# Nanobody substitutions against a DUF3788 family protein

The target is a DUF3788 family protein from a Christensenellaceae bacterium.

Target sequence: MEKQLTDSAIYPDSSVIKQALGRHYEWYEKFMAGVSEKGLSAEWRYYNDSKSWLCKVVQKKKTVCWLSVWDTGLMLTFYFTEKTIEGINQLNI

Starting nanobody (both chains numbered sequentially): QVQLQESGGGLVQAGGSLRLSCAVSGITFSDYGMYWYRQAPGKQRELVAIILPEGTTHYADSAKGRFTISRDNTKNTVYLQMDNLKPEDTAVYYCNADRGFPDYWGQGTQVTVSS

The two are predicted to dock like this:
């Protein structure tokens, strides 16, 4: 797996994300529509520790999950809790 | 470069207390969930405590009521206050930082509780 969206000078608008995801772009559109439908917000920022753009999905001030773009598709990750002690960190679609 | 450095371990009598610290550099600390795990000889590594970015905490049953996890985002540091220590708390304690993949681990600090 190779991480995408690694240039801090290139904001990941829809055209940038479509180019990075190719055939997987439809899943991104459906996911973002679902985020909007549920009253959540999504925020792309470049993070120096990951050297990539990541999307933070937020309900009010609480982070719900993170979205990252890879050459193999989208990765959705959540904070690990006691109820998910087996190390939940992706739902690949 | 990401670094997690545990400290505060040592030898303590049963019923005593220790405070572990984990100093973190090279990440956006405030976005990470912070975790304490422990591993006793011959046993699998087990979760002890969780503190999420907004301050929500979770504890393993063995730690509830005796251990308190806290974090200071201005110092990029997570803490584990361990009170009323028991011999069965003897283990190497590891801190872990997670925001999905990848996560990061410290090298661990030994805690030894004598009877």
């Amino acid at each position: 797996m190779e991480k995408q969206l690694t240039d801090s000078a290139i904001y990941p608008d829809s055209s940038v994300i479509k180019q990075a995801l190719g055939r997987h772009y439809e899943w991104y559109e459906k996911f973002m529509a679902g985020v909007s439908e549920k009253g959540l917000s999504a925020e792309w920022r470049y993070y120096n520790d990951s050297k990539s753009w990541l999307c933070k999905v937020v309900q009010k001030k609480k982070t719900v999950c993170w979205l990252s773009v890879w050459d193999t598709g989208l990765m959705l990750t959540f904070y690990f809790t006691e109820k998910t002690i087996e190390g939940i960190n992706q739902l690949n679609i | 470069q990401v670094q997690l450095q545990e400290s505060g371990g040592g030898l303590v009598q049963a019923g005593g207390s220790l405070r572990l610290s984990c100093a973190v550099s090279g990440i956006t600390f405030s976005d990470y969930g912070m975790y304490w795990y422990r591993q006793a000889p011959g046993k699998q590594r087990e979760l002890v405590a969780i503190i999420l970015p907004e301050g929500t905490t979770h504890y393993a049953d063995s730690a509830k009521g005796r251990f308190t996890i806290s974090r200071d985002n201005t110092k990029n540091t997570v803490y584990l206050q361990m009170d009323n220590l028991k011999p069965e708390d003897t283990a190497v304690y590891y801190c872990n930082a997670d925001r999905g993949f990848p996560d990061y681990w410290g090298q661990g600090t030994q805690v030894t509780v004598s009877s």

All structures and changes in binding described here are computed predictions, not experimental measurements.

## CDR1 and CDR2 around target Y79

Y32F+G33F, in CDR1, is predicted to improve binding and becomes the current lead. Binder position 32 gives up its hydrogen bond to target D49. At position 33, where glycine only grazed target Y79, the new ring packs against target T63, W66, F78 and Y79, and the pose shifts. Covering this largely aromatic patch plausibly outweighs the lost bond, although the substitutions are not separated.

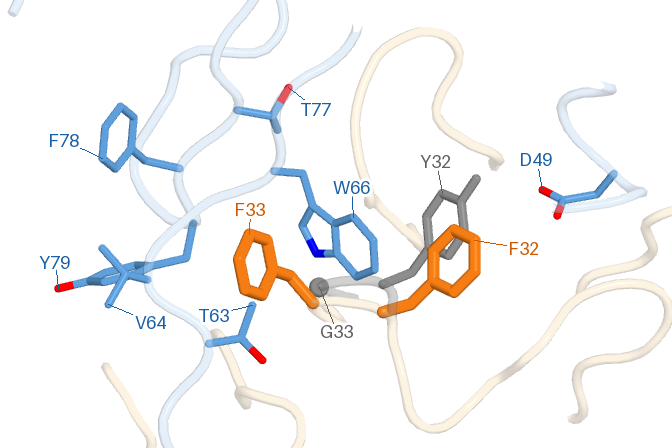
Y32F+G33F near target D49, W66, F78 and Y79, with old side chains in gray, new ones in orange and target residues in blue. Each close-up shows one of several predicted models, with close polar atoms joined by dashes; a bond that most other predictions lack is treated as absent in the text.

With I27V+F33I, predicted affinity is much lower than for the current lead. Binder I27 lay against target D49 and F33 covered the aromatic patch, but the candidate has no reliable pose. Branched isoleucine may be a poor replacement for a flat ring, though I27V could also contribute.

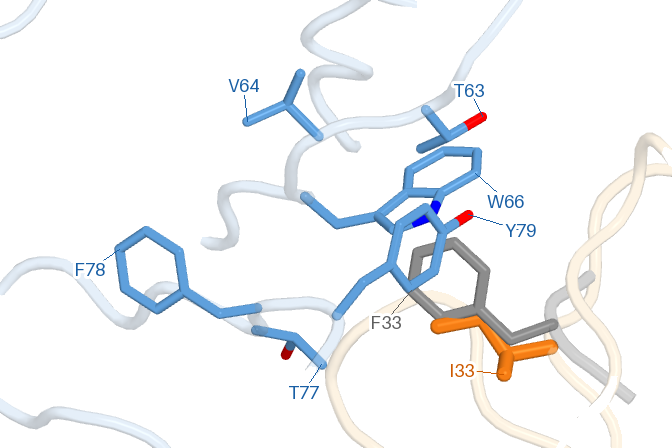
F33I with target T63, W66, F78 and Y79.

L52F, in CDR2, ranks far worse. The leucine packed against target K62 and Y79, whereas phenylalanine only skims target F80 and T81. Binder F33 also loses target W66 and F78, suggesting that the bulkier residue unseats its neighbours.

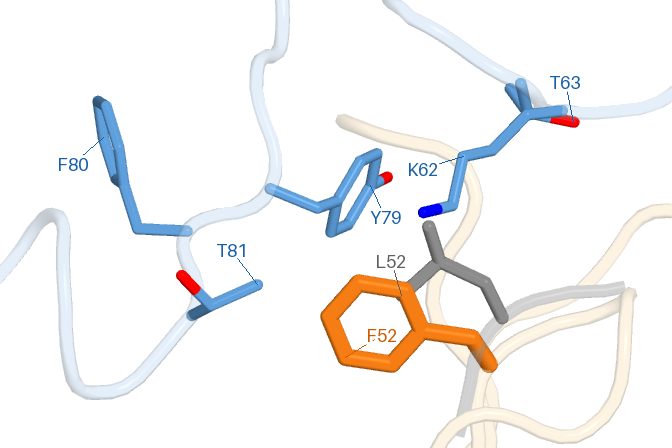
L52F with target K62, Y79, F80 and T81.

Y35F is predicted to be highly damaging, and no dependable pose emerges. This CDR1 tyrosine packed against target Y79 and K83 and hydrogen-bonded to both, using the backbone of Y79. Only its hydroxyl is removed, so those bonds probably help fix the binder in place.

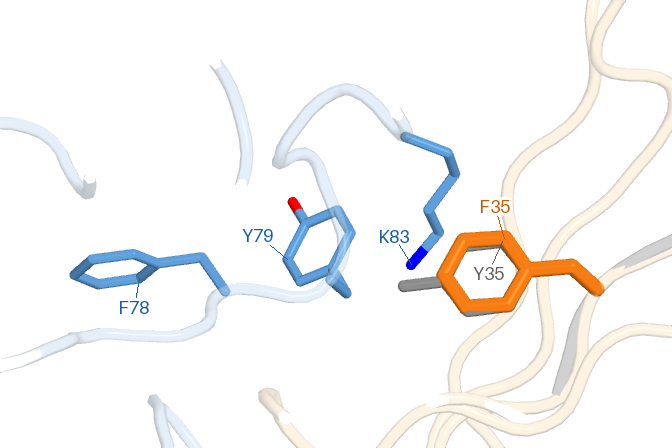
Y35F laid onto the earlier design's pose, beside target F78, Y79 and K83.

## CDR3, CDR1 and the surface around target D49 and W66

Predicted binding is greatly improved by D98N+G100A in CDR3, and this candidate becomes the current lead. Binder position 98 loses its salt bridge to target K83, leaving asparagine in marginal contact with target T77. Position 100, which scarcely reached T77 as glycine, now packs against target L54. The pose shifts, and binder T28 gains hydrogen bonds to target D49. The added methyl group may supply hydrophobic contact and stiffen the loop, but neither substitution can be credited alone.

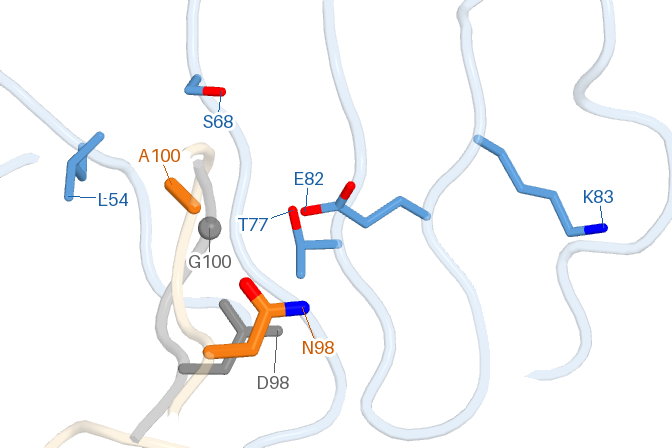
D98N+G100A with target L54, T77 and K83.

T28A+R99G ranks far worse than this new lead and yields no trustworthy pose. Binder T28 hydrogen-bonded to target D49, while R99 formed a salt bridge with it and packed against target L54 and W66. Removing both side-chain partners of that carboxylate is a likely cause.

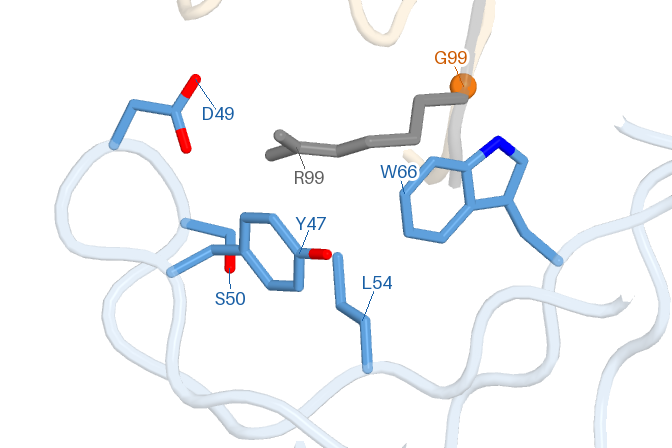
R99G laid onto the earlier design's pose, with target D49, L54 and W66.

D31S, in CDR1, is predicted to be advantageous and is carried forward. The aspartate formed a salt bridge with target K56 and packed against target W66. Serine gives up the bridge, keeps the packing and adds a backbone hydrogen bond to W66. Binder T28 also gains target Y47, and binder E54 gains target T63. A small, neutral residue may let the loops settle closer.

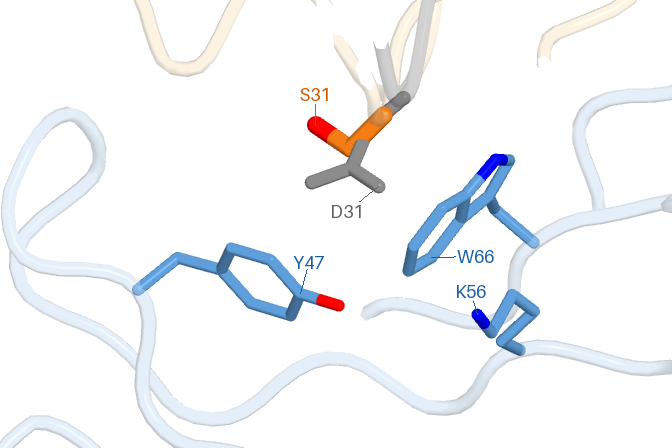
D31S with target Y47, K56 and W66.

## Contacts across the three loops

Predicted affinity is lower with T28F+F33M. Binder F28 retains the packing on target Y47 and the backbone bond to target D49, but loses the hydroxyl's bond. M33 keeps target W66 and Y79 while releasing T63, T77 and F78. Flexible methionine seems to cover the patch less fully than a ring, though either loss could matter.

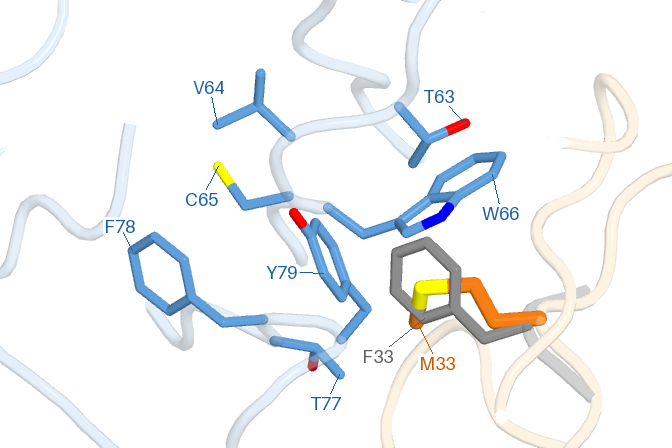
F33M with target T63, W66, T77, F78 and Y79.

I27N+H58M is predicted to impair binding. Binder position 27 goes from slight contact with target D49 to no persistent contact, while methionine at CDR2 position 58 packs against target Y79 as histidine did. Binder T28 loses target Y47 and its backbone bond to D49, so the cost may come from a rearranged CDR1.

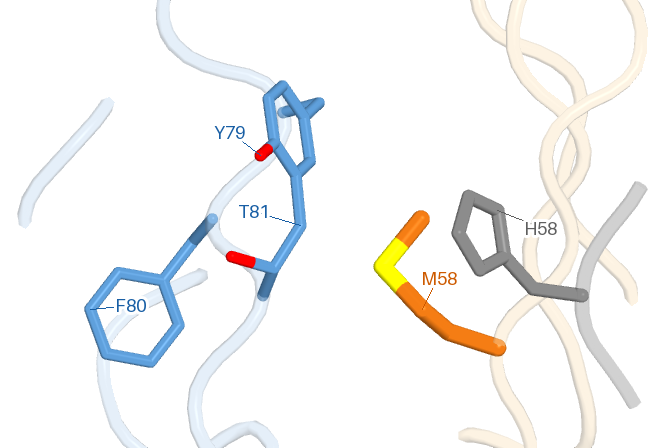
H58M with target Y79, F80 and T81.

G26Y+I50L leaves predicted binding essentially unchanged, and the current lead is retained. Binder position 26 only brushes target D49 with either residue. In CDR2, L50 packs against target Y79, which isoleucine barely reached, but the added contact brings no evident net benefit.

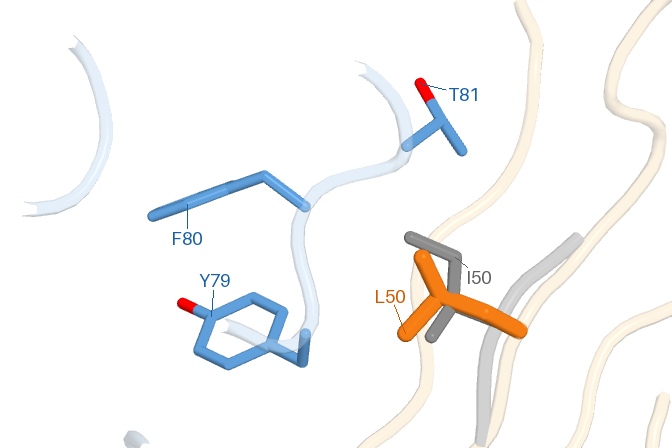
I50L with target Y79, F80 and T81.

For F33G+E54D, predicted binding is reduced. Glycine vacates the aromatic patch, keeping only a faint contact with target Y79. In CDR2, binder E54 packed along target K61, K62 and T63 and hydrogen-bonded to T63; the shorter aspartate instead forms a salt bridge with K62. The pose shifts, and the new contacts apparently fail to replace the old.

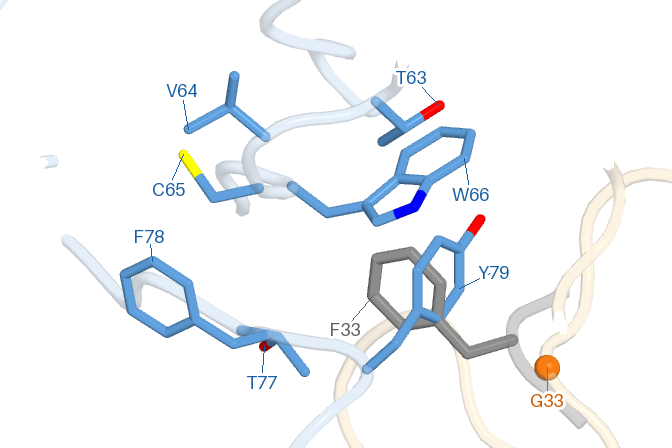
F33G with target T63, W66, T77, F78 and Y79.

S31F+D103G ranks far worse. Binder F31 packs against target Y47 and W66 but lacks the backbone bond that S31 made to W66. Binder T28 loses Y47, and binder E54 loses contacts with target T63. The ring may crowd this site, although CDR3 position 103, which has no lasting target contact before or after, could act through loop shape.

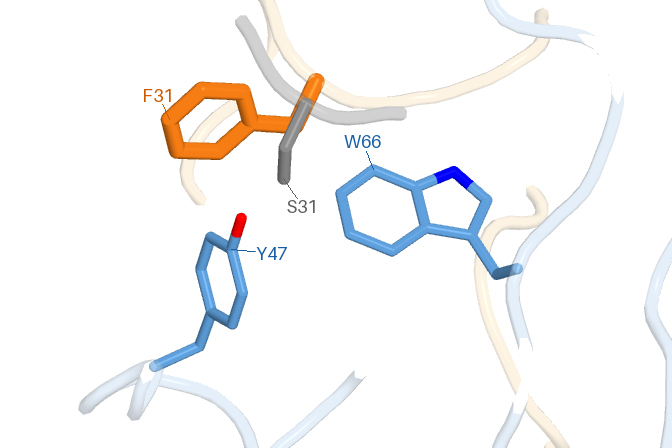
S31F with target Y47 and W66.

N96S+F101Y, in CDR3, is predicted to be tolerated, with no clear gain, and is not adopted. Neither residue at binder position 96 holds a contact with the target. Y101 keeps the phenylalanine's packing against target W70 and M75 but loses M1, suggesting that either ring suits this hydrophobic surface.

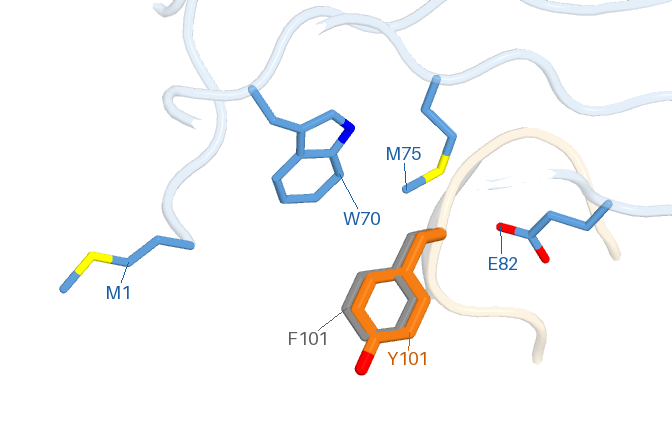
F101Y with target M1, W70 and M75.

F33L on its own gives much lower predicted affinity. Of the phenylalanine's partners, target T63, W66, T77, F78 and Y79, leucine retains only Y79. Binder P53 and E54 also lose their packing against T63. This single substitution suggests that hydrophobicity is insufficient here and that the ring's broad, flat shape matters.

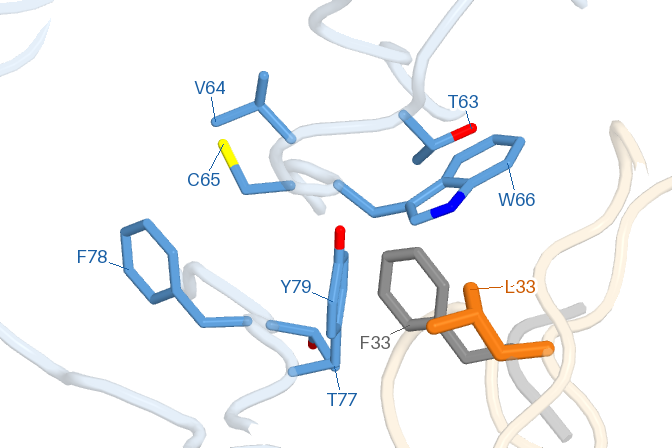
F33L with target T63, W66, T77, F78 and Y79.

R99I is predicted to impair binding severely, leaving no credible pose. The binder's arginine packed against target Y47, L54 and W66, paired with target D49 and made a backbone hydrogen bond to target T77. Isoleucine has neither the reach nor the positive charge, and this site probably needs one or both.

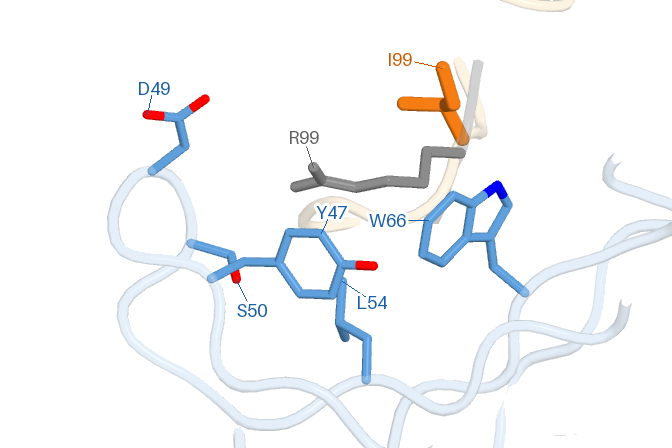
R99I with target Y47, D49, L54 and W66.

S31A+N98D ranks far worse, again without a reliable pose. Binder S31 packed and bonded against target W66, while N98 hardly met target T77. The candidate removes a hydroxyl and restores a negative charge, but these contacts do not explain so large a drop, and earlier leads held a pose with D98.

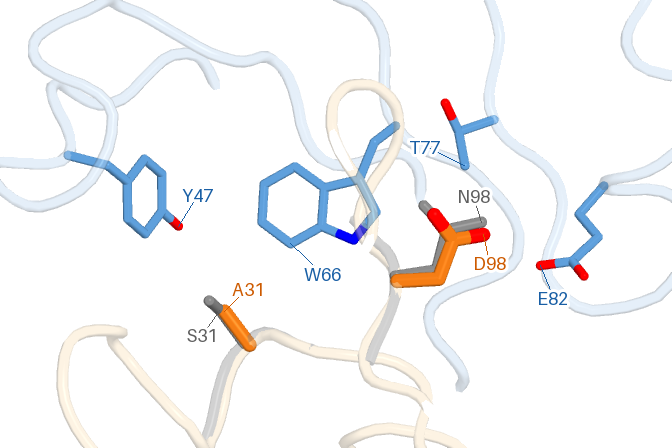
S31A+N98D laid onto the earlier design's pose, with target Y47, W66, T77 and E82.

With T28V+N98T, predicted affinity is about the same, so the current lead stands. Binder V28 loses target Y47 and the side-chain bond to target D49, but packs against D49 and keeps the backbone bond. T98, like asparagine, makes only glancing contact with target T77. The hydroxyl at position 28 therefore appears dispensable in this pairing.

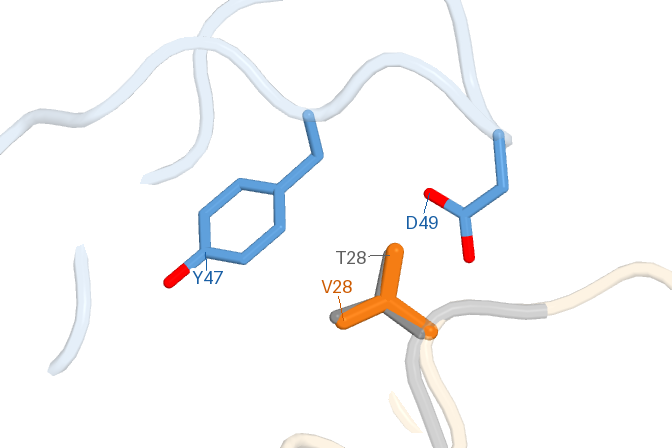
T28V with target Y47 and D49.

## The complete interface

The best design carries D31S+Y32F+G33F+D98N+G100A. It ranks far better than the starting nanobody, and its interface is predicted with confidence.

Final sequence: QVQLQESGGGLVQAGGSLRLSCAVSGITFSSFFMYWYRQAPGKQRELVAIILPEGTTHYADSAKGRFTISRDNTKNTVYLQMDNLKPEDTAVYYCNANRAFPDYWGQGTQVTVSS

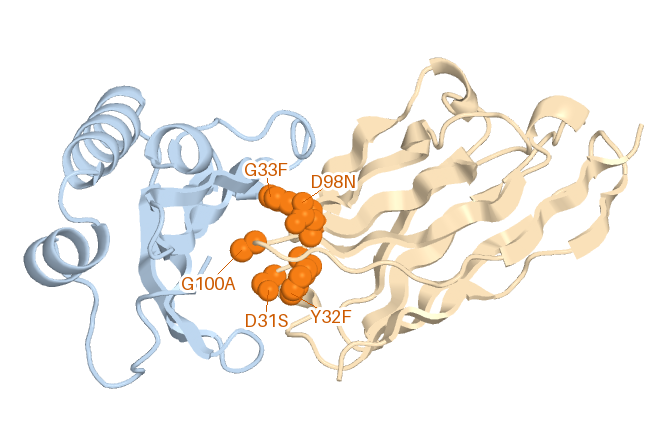
The whole final complex, with the target in pale blue, the binder in pale orange and side chains that differ from the start as orange spheres.

The predictions favor an interface built on binder F33, Y35 and R99. Position 33 prefers phenylalanine, spread across target T63, W66, T77, F78 and Y79; every candidate with an aliphatic residue or glycine there ranks below the lead it came from. Position 35 calls for tyrosine, whose hydroxyl can bond to the backbone of target Y79. Position 99 favors a long, positive side chain that lies over target Y47, L54 and W66 and pairs with D49.

Around this core, the predictions favor small, neutral serine at binder position 31 and leucine at 52, against target K62 and Y79. Binder position 101 accepts either phenylalanine or tyrosine against target W70 and M75. Neutral N98 with A100 is favored as a pair, and binder E54 and the backbone of position 28 supply further hydrogen bonds.

The changes to avoid are removing the ring at binder position 33, the hydroxyl at 35 or the arginine at 99, and adding bulk at 52 or, less certainly, at 31. Salt bridges are not all worth keeping, since predicted binding improves in the candidates that give up those to target K56 and K83.